# Mutating a nanobody against a copper-binding protein

An arginine, long and positively charged, sits in a loop of the target site, near a patch of aromatic rings and a pair of glutamates. The target is a plastocyanin/azurin family copper-binding protein from Pseudomonadota, possibly one domain of it, and the binder is a 113-residue nanobody. All binding here is predicted, with structures and outcomes alike computed rather than measured.

Target sequence: MLNKSITIFIAFLLSLSASANEMANVSIKKFEFIPKEITVKKGTKIRWTNNEKRQYHNVWFEEQGVPEPDYFFPEEYFEMEFNEVGTFPYRCGPHPKMTGVVIVTD

Starting nanobody: DVQLQASGGGSVQAGGSLRLSCVASQNVSSFEFMGWYRQVPGSQRERVALIYGTRLIYAGSVEGRFTISRDNAKNSIYLQMNNLKPEDSAVYYCRANLGDSYWGQGTQVTVSS

The two are predicted to dock like this:
Amino acid sequence: MLNKSITIFIAFLLSLSASANEMANVSIKKFEFIPKEITVKKGTKIRWTNNEKRQYHNVWFEEQGVPEPDYFFPEEYFEMEFNEVGTFPYRCGPHPKMTGVVIVTD
Amino acid sequence: DVQLQASGGGSVQAGGSLRLSCVASQNVSSFEFMGWYRQVPGSQRERVALIYGTRLIYAGSVEGRFTISRDNAKNSIYLQMNNLKPEDSAVYYCRANLGDSYWGQGTQVTVSS
């Protein structure tokens, strides 16, 4: 299947495989991130899956100062590993009202 | 259901050109989007170019070299591939989306140095 892992090669992939296989999921449907707010432990990888019928989206941590990432289309996904405790709001670039939050705890 | 037939692959030297065609069994303007993906063995299929409504969207690695187009009269989309490089070698697939996704059979592109 088409799985374009947009690996942002900013080398944030730490090779701690013992805990690195924990994965949380956020679904994208009807211009919403589901769940809108997700809490994960440090080291968790989150996968955003585009479950729209037609619409492309992205996941942009704009407040982190990063450039807007590429889009992913229906049936595609975006992944990111969270290795720092904190609260990380994000949004879809093309759709500013489409917002979410990742909360990372110890 | 929706049938897609991709063709136009072949072997070419680096710097050469190829044009891929994808014929749909229904009007190509009826899809929310259509486009081209490619896959090398052992890798995930990657998006190359899409027509989304009137917008043309390209992967960065092919922008400026590849052109996607649509011919409604022939129920077809095309991928004009210029200045081909060995890293463009892959099986190319067309995709059409109308709520569900439909995929054509692949067509092999091989670029030799």
């Amino acid at each position: 299947m088409l799985n374009k892992s947009i690996t942002i090669f900013i080398a944030f992939l730490l090779s701690l495989s013992a805990s690195a296989n924990e994965m949380a999921n956020v679904s994208i449907k009807k211009f919403e991130f589901i769940p809108k707010e997700i809490t994960v432990k440090k080291g968790t990888k989150i996968r955003w899956t585009n479950n729209e019928k037609r619409q492309y989206h992205n996941v942009w941590f704009e407040e982190q100062g990063v450039p807007e990432p590429d889009y992913f289309f229906p049936e595609e996904y975006f992944e990111m590993e969270f290795n720092e405790v904190g609260t990380f709001p994000y949004r879809c670039g093309p759709h500013p009202k489409m917002t979410g939050v990742v909360i990372v705890t110890d | 259901d929706v049938q897609l037939q991709a063709s136009g692959g072949g072997s070419v030297q680096a710097g050469g050109s190829l044009r891929l065609s994808c014929v749909a069994s229904q009007n190509v303007s009826s899809f929310e989007f259509m486009g081209w993906y490619r896959q090398v063995p052992g890798s995930q299929r990657e998006r190359v170019a899409l027509i989304y409504g009137t917008r043309l969207i390209y992967a960065g690695s092919v922008e400026g070299r590849f052109t996607i187009s649509r011919d409604n009269a022939k129920n077809s989309i095309y991928l004009q591939m210029n200045n081909l490089k060995p890293e463009d070698s892959a099986v190319y697939y067309c995709r059409a989306n109308l709520g569900d996704s439909y995929w054509g059979q692949g067509t092999q592109v091989t670029v030799s140095s």

Numbering is sequential along each chain, not by an antibody scheme. Every mutation is in the binder, and each mutant is compared with its parent, the best design so far.

## Glu32Ser and Arg55Lys

Q: Glu32 in CDR1 forms a salt bridge with target Arg54, and Arg55 in CDR2 hydrogen-bonds to target Tyr56. Does Glu32Ser with Arg55Lys gain or lose affinity?

A: It gains predicted affinity and becomes the parent. Ser32 hydrogen-bonds to Arg54 and rests against it, Lys55 only grazes target Tyr56 and Tyr71, and binder Ile57 now meets target Phe73. The salt bridge seems dispensable, though neither mutation can be credited alone.

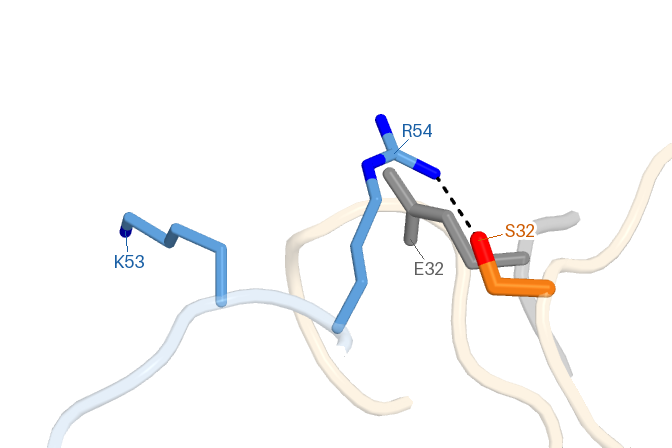
Glu32Ser near target Lys53 and Arg54, with the old side chain gray, the new one orange and target residues blue. Only one of the repeated predictions is pictured each time, with dashes for its possible hydrogen bonds; only those that persist from model to model count as bonds in the text.

## Leu98Asp

Q: Leu98 in CDR3 just brushes target Arg54. Does Leu98Asp make a better binder?

A: Yes, the model predicts so, and Asp98 is carried forward. Its backbone hydrogen-bonds to Arg54. A short acidic side chain plausibly suits this positive neighborhood, although no salt bridge appears.

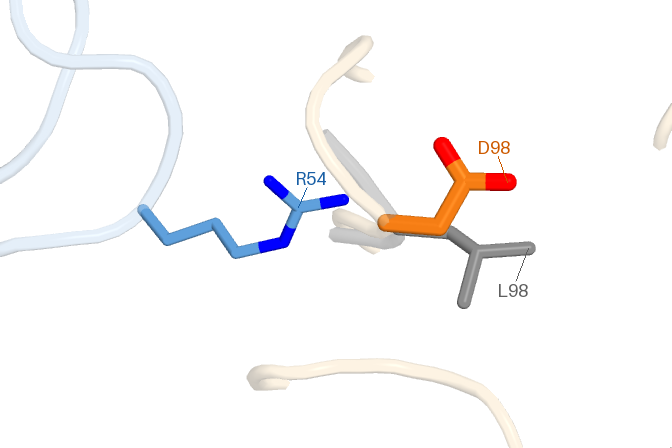
Leu98Asp beside target Arg54.

## Leu50Ala

Q: Leu50 in CDR2 lies against target Phe73. Is Leu50Ala predicted to improve on the parent?

A: Yes, it is a predicted improvement and is kept. Ala50 still touches Phe73, while binder Tyr52 loses that contact and binder Ile57 reaches target Tyr56. The smaller side chain may let the aromatic patch settle more comfortably.

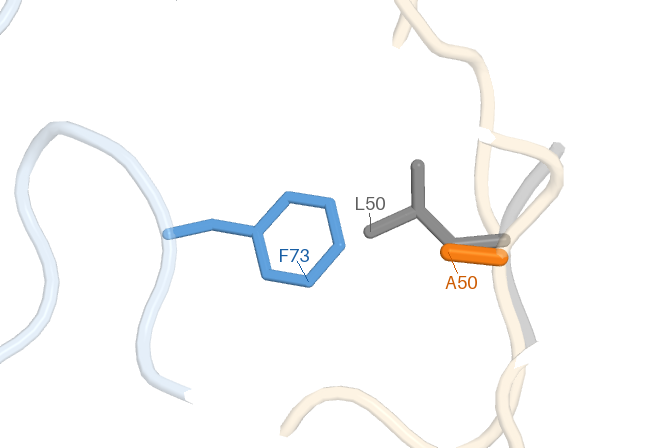
Leu50Ala beside target Phe73.

## Tyr52Leu and Gly99Asn

Q: Tyr52 in CDR2 hydrogen-bonds to target Gln55 and the Arg54 backbone, and leans on target Tyr56. Gly99 in CDR3 skims target Lys53 and Arg54. Gain, loss or no change from Tyr52Leu with Gly99Asn?

A: A large predicted loss, so the parent stays. The model cannot place the mutant reliably. Leucine's side chain cannot hydrogen-bond, and replacing glycine may also strain CDR3.

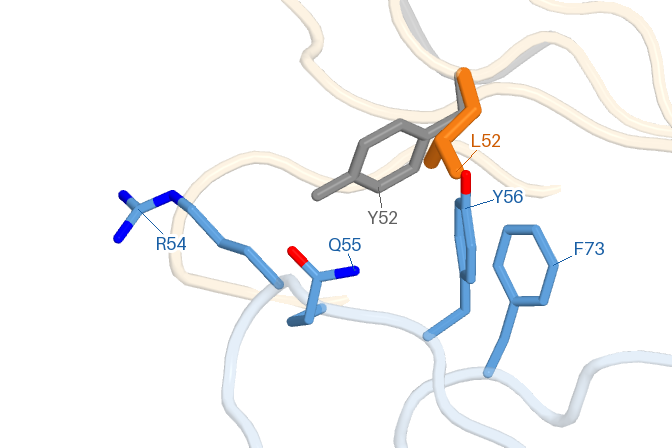
Tyr52Leu laid onto the parent's pose, with target Arg54, Gln55, Tyr56 and Phe73.

## Phe33Tyr and Ile57Lys

Q: Phe33 in CDR1 contacts target Phe73 and Pro74, and Ile57 in CDR2 contacts target Tyr56, Tyr71 and Phe73. How does Phe33Tyr with Ile57Lys change affinity?

A: It probably lowers it sharply, and the model finds no convincing binding arrangement. Both mutations bring polar groups to nonpolar contacts, so either could be responsible.

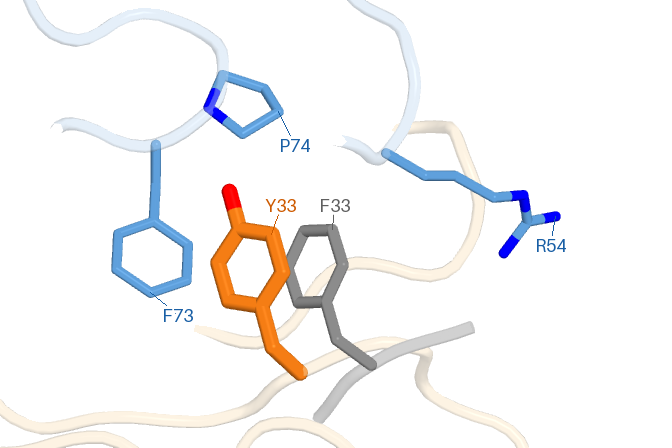
Phe33Tyr with target Arg54, Phe73 and Pro74.

## Asn97His and Asp98Asn

Q: In CDR3, Asn97 hydrogen-bonds to the backbone of target Lys53, and Asp98 bonds through its own backbone to target Arg54. Is Asn97His with Asp98Asn worth pursuing?

A: No, it is predicted to bind worse. His97 keeps the Lys53 bond and adds contact with target Pro74, but Asn98 has no lasting contact. Losing the charge at 98 may outweigh the added packing.

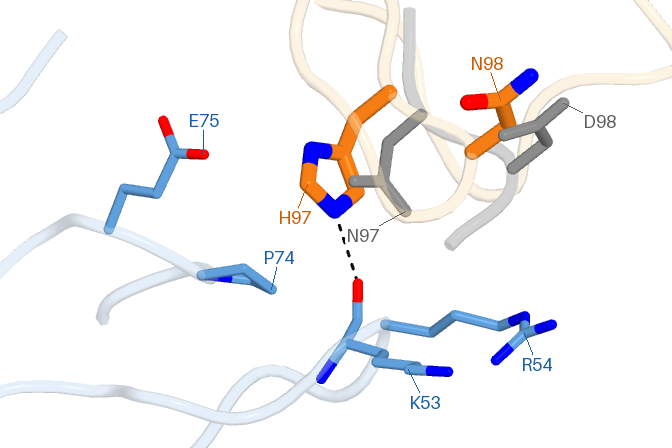
Asn97His and Asp98Asn with target Lys53, Arg54, Pro74 and Glu75.

## Ser32Arg and Ile57Val

Q: Ser32 hydrogen-bonds to target Arg54, and Ile57 spans target Tyr56, Tyr71 and Phe73. Does Ser32Arg with Ile57Val gain or lose affinity?

A: It loses predicted affinity. Arg32 puts a positive charge close to Arg54, and the shorter Val57 no longer reaches Tyr56. Repulsion and thinner packing could both contribute.

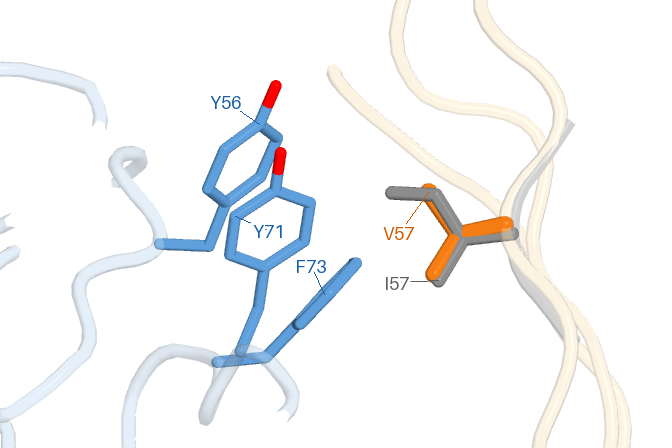
Ile57Val with target Tyr56, Tyr71 and Phe73.

## Tyr52His

Q: Tyr52 bonds to target Gln55 and the Arg54 backbone while touching target Tyr56. Does Tyr52His make a better binder?

A: No, predicted binding is about the same, and the parent stays. His52 drops the Gln55 bond, keeps the other two contacts and adds target Phe73. A smaller ring that can hydrogen-bond apparently does the job.

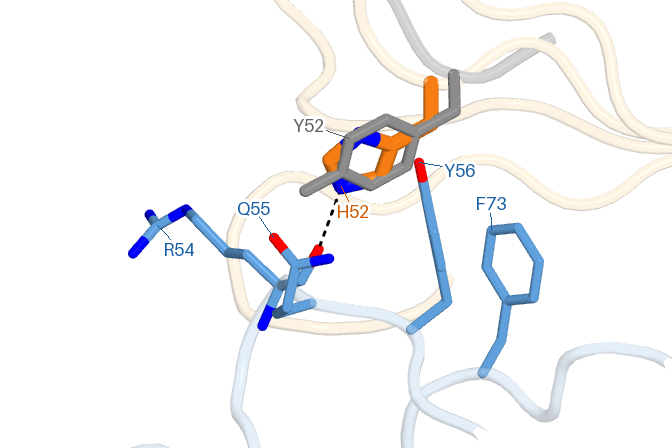
Tyr52His with target Arg54, Gln55, Tyr56 and Phe73.

## Phe33Gln and Ile57Phe

Q: Phe33 covers target Phe73 and Pro74, and Ile57 sits against target Tyr56, Tyr71 and Phe73. Would Phe33Gln with Ile57Phe be an improvement?

A: No, a predicted step backward. Phe57 retains all three partners, but Gln33 misses Pro74, and binder Ser32 loses its bond to target Arg54. A weakened CDR1 grip is one possible cause.

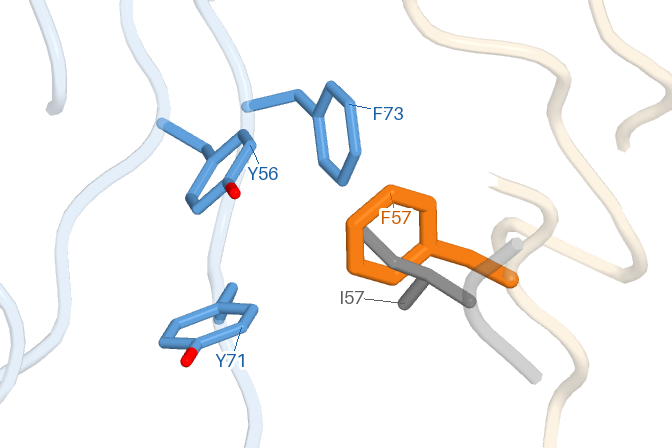
Ile57Phe with target Tyr56, Tyr71 and Phe73.

## Tyr52Leu and Lys55Arg

Q: Tyr52 engages target Arg54, Gln55 and Tyr56, while Lys55 hardly reaches target Tyr56 and Tyr71. Gain, loss or no change from Tyr52Leu with Lys55Arg?

A: A large predicted loss, with no dependable model of the complex. Arg55 merely restores the starting residue, so suspicion falls mainly on Leu52.

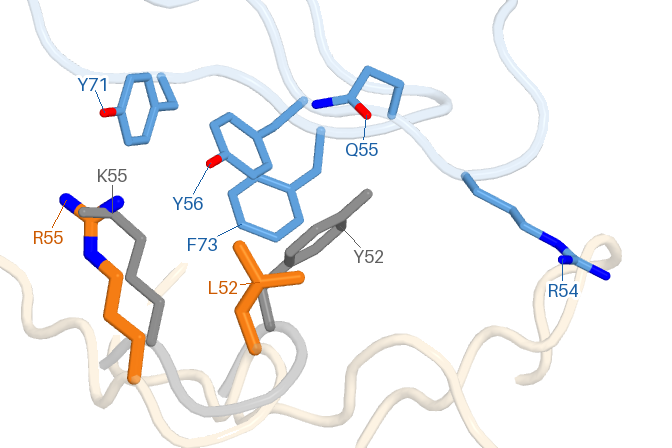
Tyr52Leu and Lys55Arg with target Arg54, Gln55, Tyr56, Tyr71 and Phe73.

## Ile57Glu and Asp98Glu

Q: Ile57 rests on the target's aromatic patch, and the Asp98 backbone bonds to target Arg54. How does Ile57Glu with Asp98Glu change affinity?

A: It probably lowers it greatly. Glu57 bonds to the backbone of target Tyr71 but lands near the like charge of target Asp70. Glu98 scarcely meets Arg54, and binder Ser32 and Tyr52 lose their bonds to it. Repulsion and a loosened hold on Arg54 may both matter.

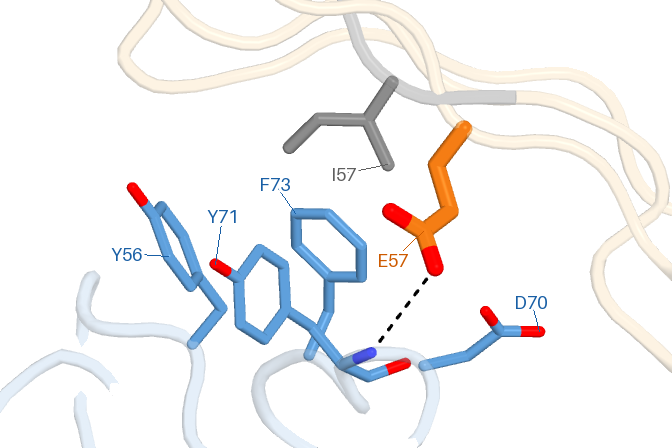
Ile57Glu with target Tyr56, Asp70, Tyr71 and Phe73.

## Tyr52Ala and Ile57Trp

Q: Tyr52 bonds to target Gln55 and the Arg54 backbone, and Ile57 touches target Tyr56, Tyr71 and Phe73. Is Tyr52Ala with Ile57Trp worth pursuing?

A: No, it is predicted to bind far worse. Ala52 touches only Tyr56, and Trp57 leaves the rings for target Asp70. Alanine gives up the hydrogen bonds, and tryptophan may be too bulky to fit.

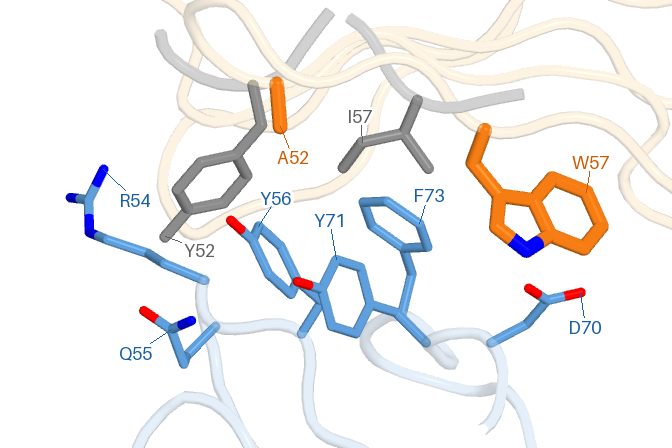
Ile57Trp and Tyr52Ala with target Arg54, Gln55, Tyr56, Asp70, Tyr71 and Phe73.

## Ser32Glu and Tyr52Leu

Q: Ser32 bonds to target Arg54, and Tyr52 to that residue's backbone and to target Gln55. Does Ser32Glu with Tyr52Leu gain or lose affinity?

A: It loses a great deal of predicted affinity. Glu32 restores the salt bridge, but Leu52 keeps only a contact with target Tyr56, which binder Ile57 no longer touches. The bridge apparently cannot offset the missing hydrogen bonds.

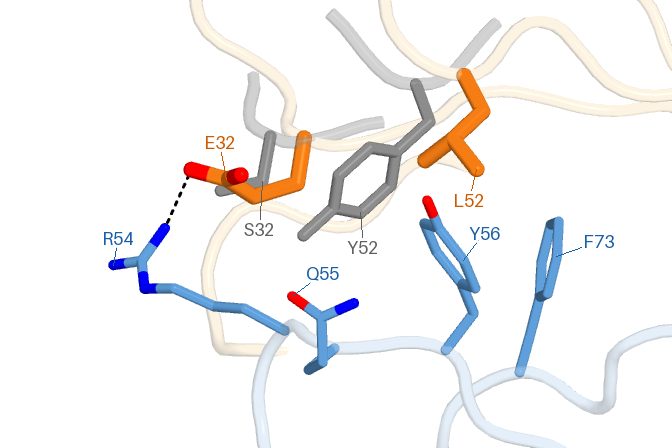
Tyr52Leu and Ser32Glu with target Arg54, Gln55, Tyr56 and Phe73.

## Tyr52His and Leu56Pro

Q: Tyr52 contacts target Arg54, Gln55 and Tyr56, while binder Leu56, also in CDR2, has no lasting contact. Does Tyr52His with Leu56Pro make a better binder?

A: Yes, by prediction, and it becomes the parent. His52 bonds to the Arg54 backbone and touches target Tyr56 and Phe73, just as it does alone, which points to Pro56 as the difference. Contacts do not explain this, since Pro56 makes no steady ones. It may stiffen CDR2.

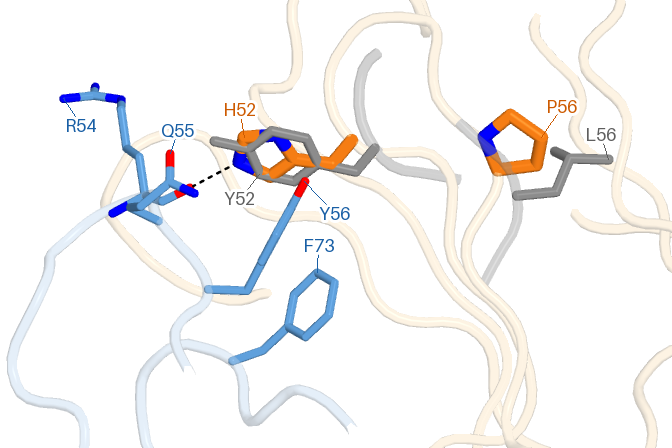
Tyr52His and Leu56Pro with target Arg54, Gln55, Tyr56 and Phe73.

## Ala59Lys

Q: Ala59 in CDR2 grazes target Asp70. Is Ala59Lys predicted to improve on the parent?

A: No, the two are predicted to be roughly equal, and Ala59 stays. Lys59 also only grazes Asp70, so the opposite charges seem too loosely engaged to help.

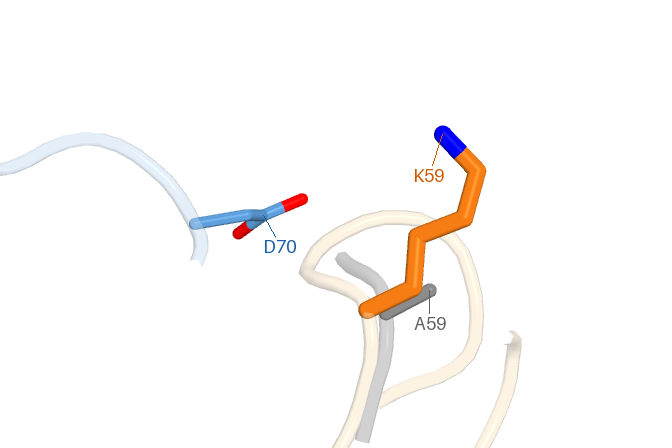
Ala59Lys beside target Asp70.

## Ser32Arg

Q: Ser32 nestles against target Arg54 and hydrogen-bonds to it. Gain, loss or no change from Ser32Arg alone?

A: A predicted loss. Arg32 still touches Arg54, as binder Phe33 now does, but the hydrogen bond is gone. That and the pairing of positive charges likely explain the drop.

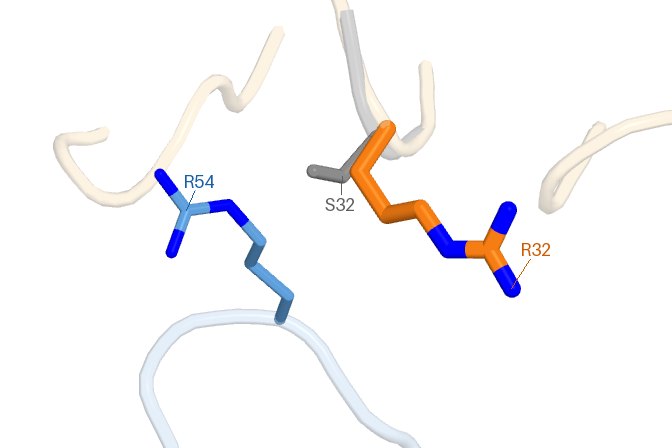
Ser32Arg beside target Arg54.

## Ala50Asp and Asn97Glu

Q: Ala50 touches target Phe73, and Asn97 in this parent only skims target Lys53 and Arg54. How does Ala50Asp with Asn97Glu change affinity?

A: It probably lowers it severely, and the model settles on no clear complex. Burying a charge against Phe73 would be costly, though Glu97 may share the blame.

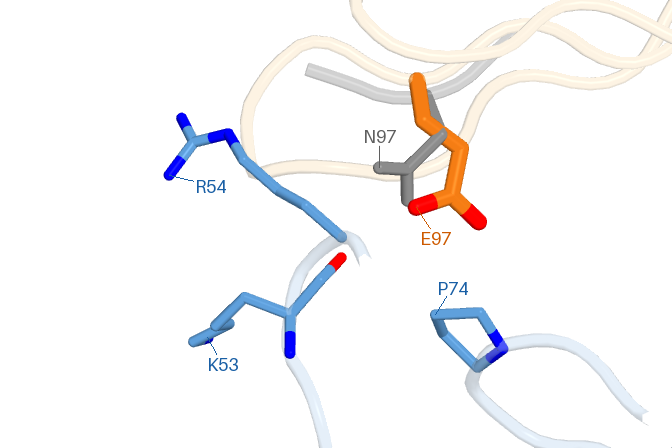
Asn97Glu laid onto the parent's pose, with target Lys53, Arg54 and Pro74.

## Ile57Asn and Arg95Tyr

Q: Ile57 lies on the target's aromatic patch. Arg95 in CDR3 bonds to the backbone of target Pro74 and forms a salt bridge with target Glu75. Is Ile57Asn with Arg95Tyr worth pursuing?

A: No, it is predicted to bind much worse, with no trustworthy placement. Nonpolar packing and a charge pair are removed together, so their costs cannot be separated.

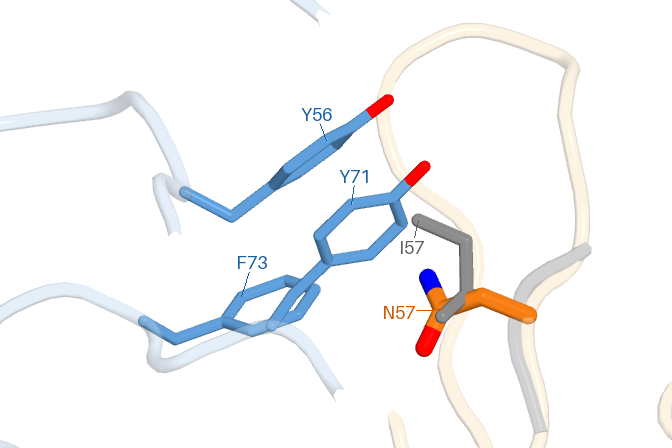
Ile57Asn laid onto the parent's pose, with target Tyr56, Tyr71 and Phe73.

## Asp98Trp

Q: The Asp98 backbone hydrogen-bonds to target Arg54. Does Asp98Trp gain or lose affinity?

A: It loses predicted affinity by a wide margin. Trp98 lies against Arg54 without the bond. Since Leu, Asn and Glu also lack it, aspartate's short length and charge together may position this backbone.

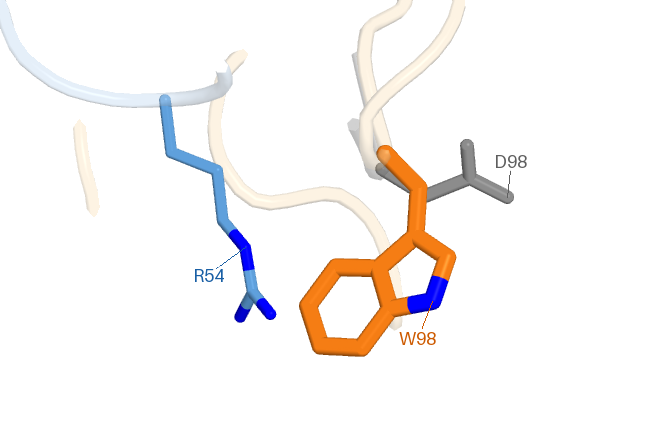
Asp98Trp beside target Arg54.

## The resulting design

The best design carries Glu32Ser, Leu50Ala, Tyr52His, Arg55Lys, Leu56Pro and Leu98Asp. It is predicted to bind far better than the start, with moderate confidence in the modelled interface.

Final nanobody: DVQLQASGGGSVQAGGSLRLSCVASQNVSSFSFMGWYRQVPGSQRERVAAIHGTKPIYAGSVEGRFTISRDNAKNSIYLQMNNLKPEDSAVYYCRANDGDSYWGQGTQVTVSS

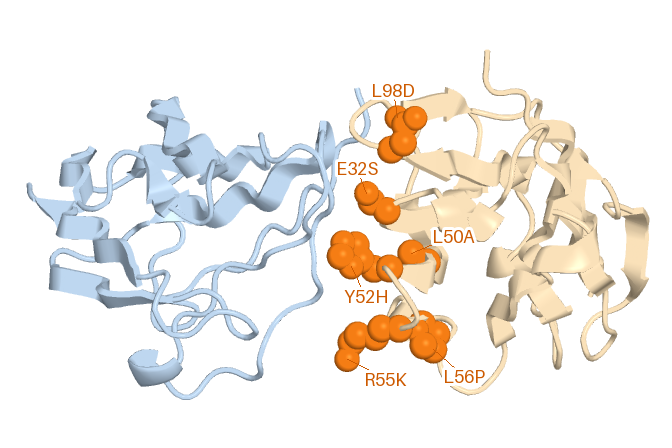
The final complex, target pale blue and binder pale orange, with side chains that differ from the start as orange spheres.

## What this target wants

Around target Arg54, the predictions favor hydrogen bonds from serine at binder position 32, the backbone of aspartate at 98, and histidine or tyrosine at 52. They disfavor arginine at 32, tryptophan at 98, and every mutant carrying leucine or alanine at 52.

Against target Tyr56, Tyr71, Phe73 and Pro74, they favor nonpolar side chains of fitting size: binder Phe33, Ala50 and Ile57. Polar or charged replacements fare poorly, though always in double mutants. Proline is favored at binder position 56 alongside His52, while lysine at 59 adds nothing.

Target Glu75 pairs with binder Arg95, and target Glu76 with framework Arg47 and Tyr37. None is tested alone, but the predicted interface favors keeping these charged and polar partners.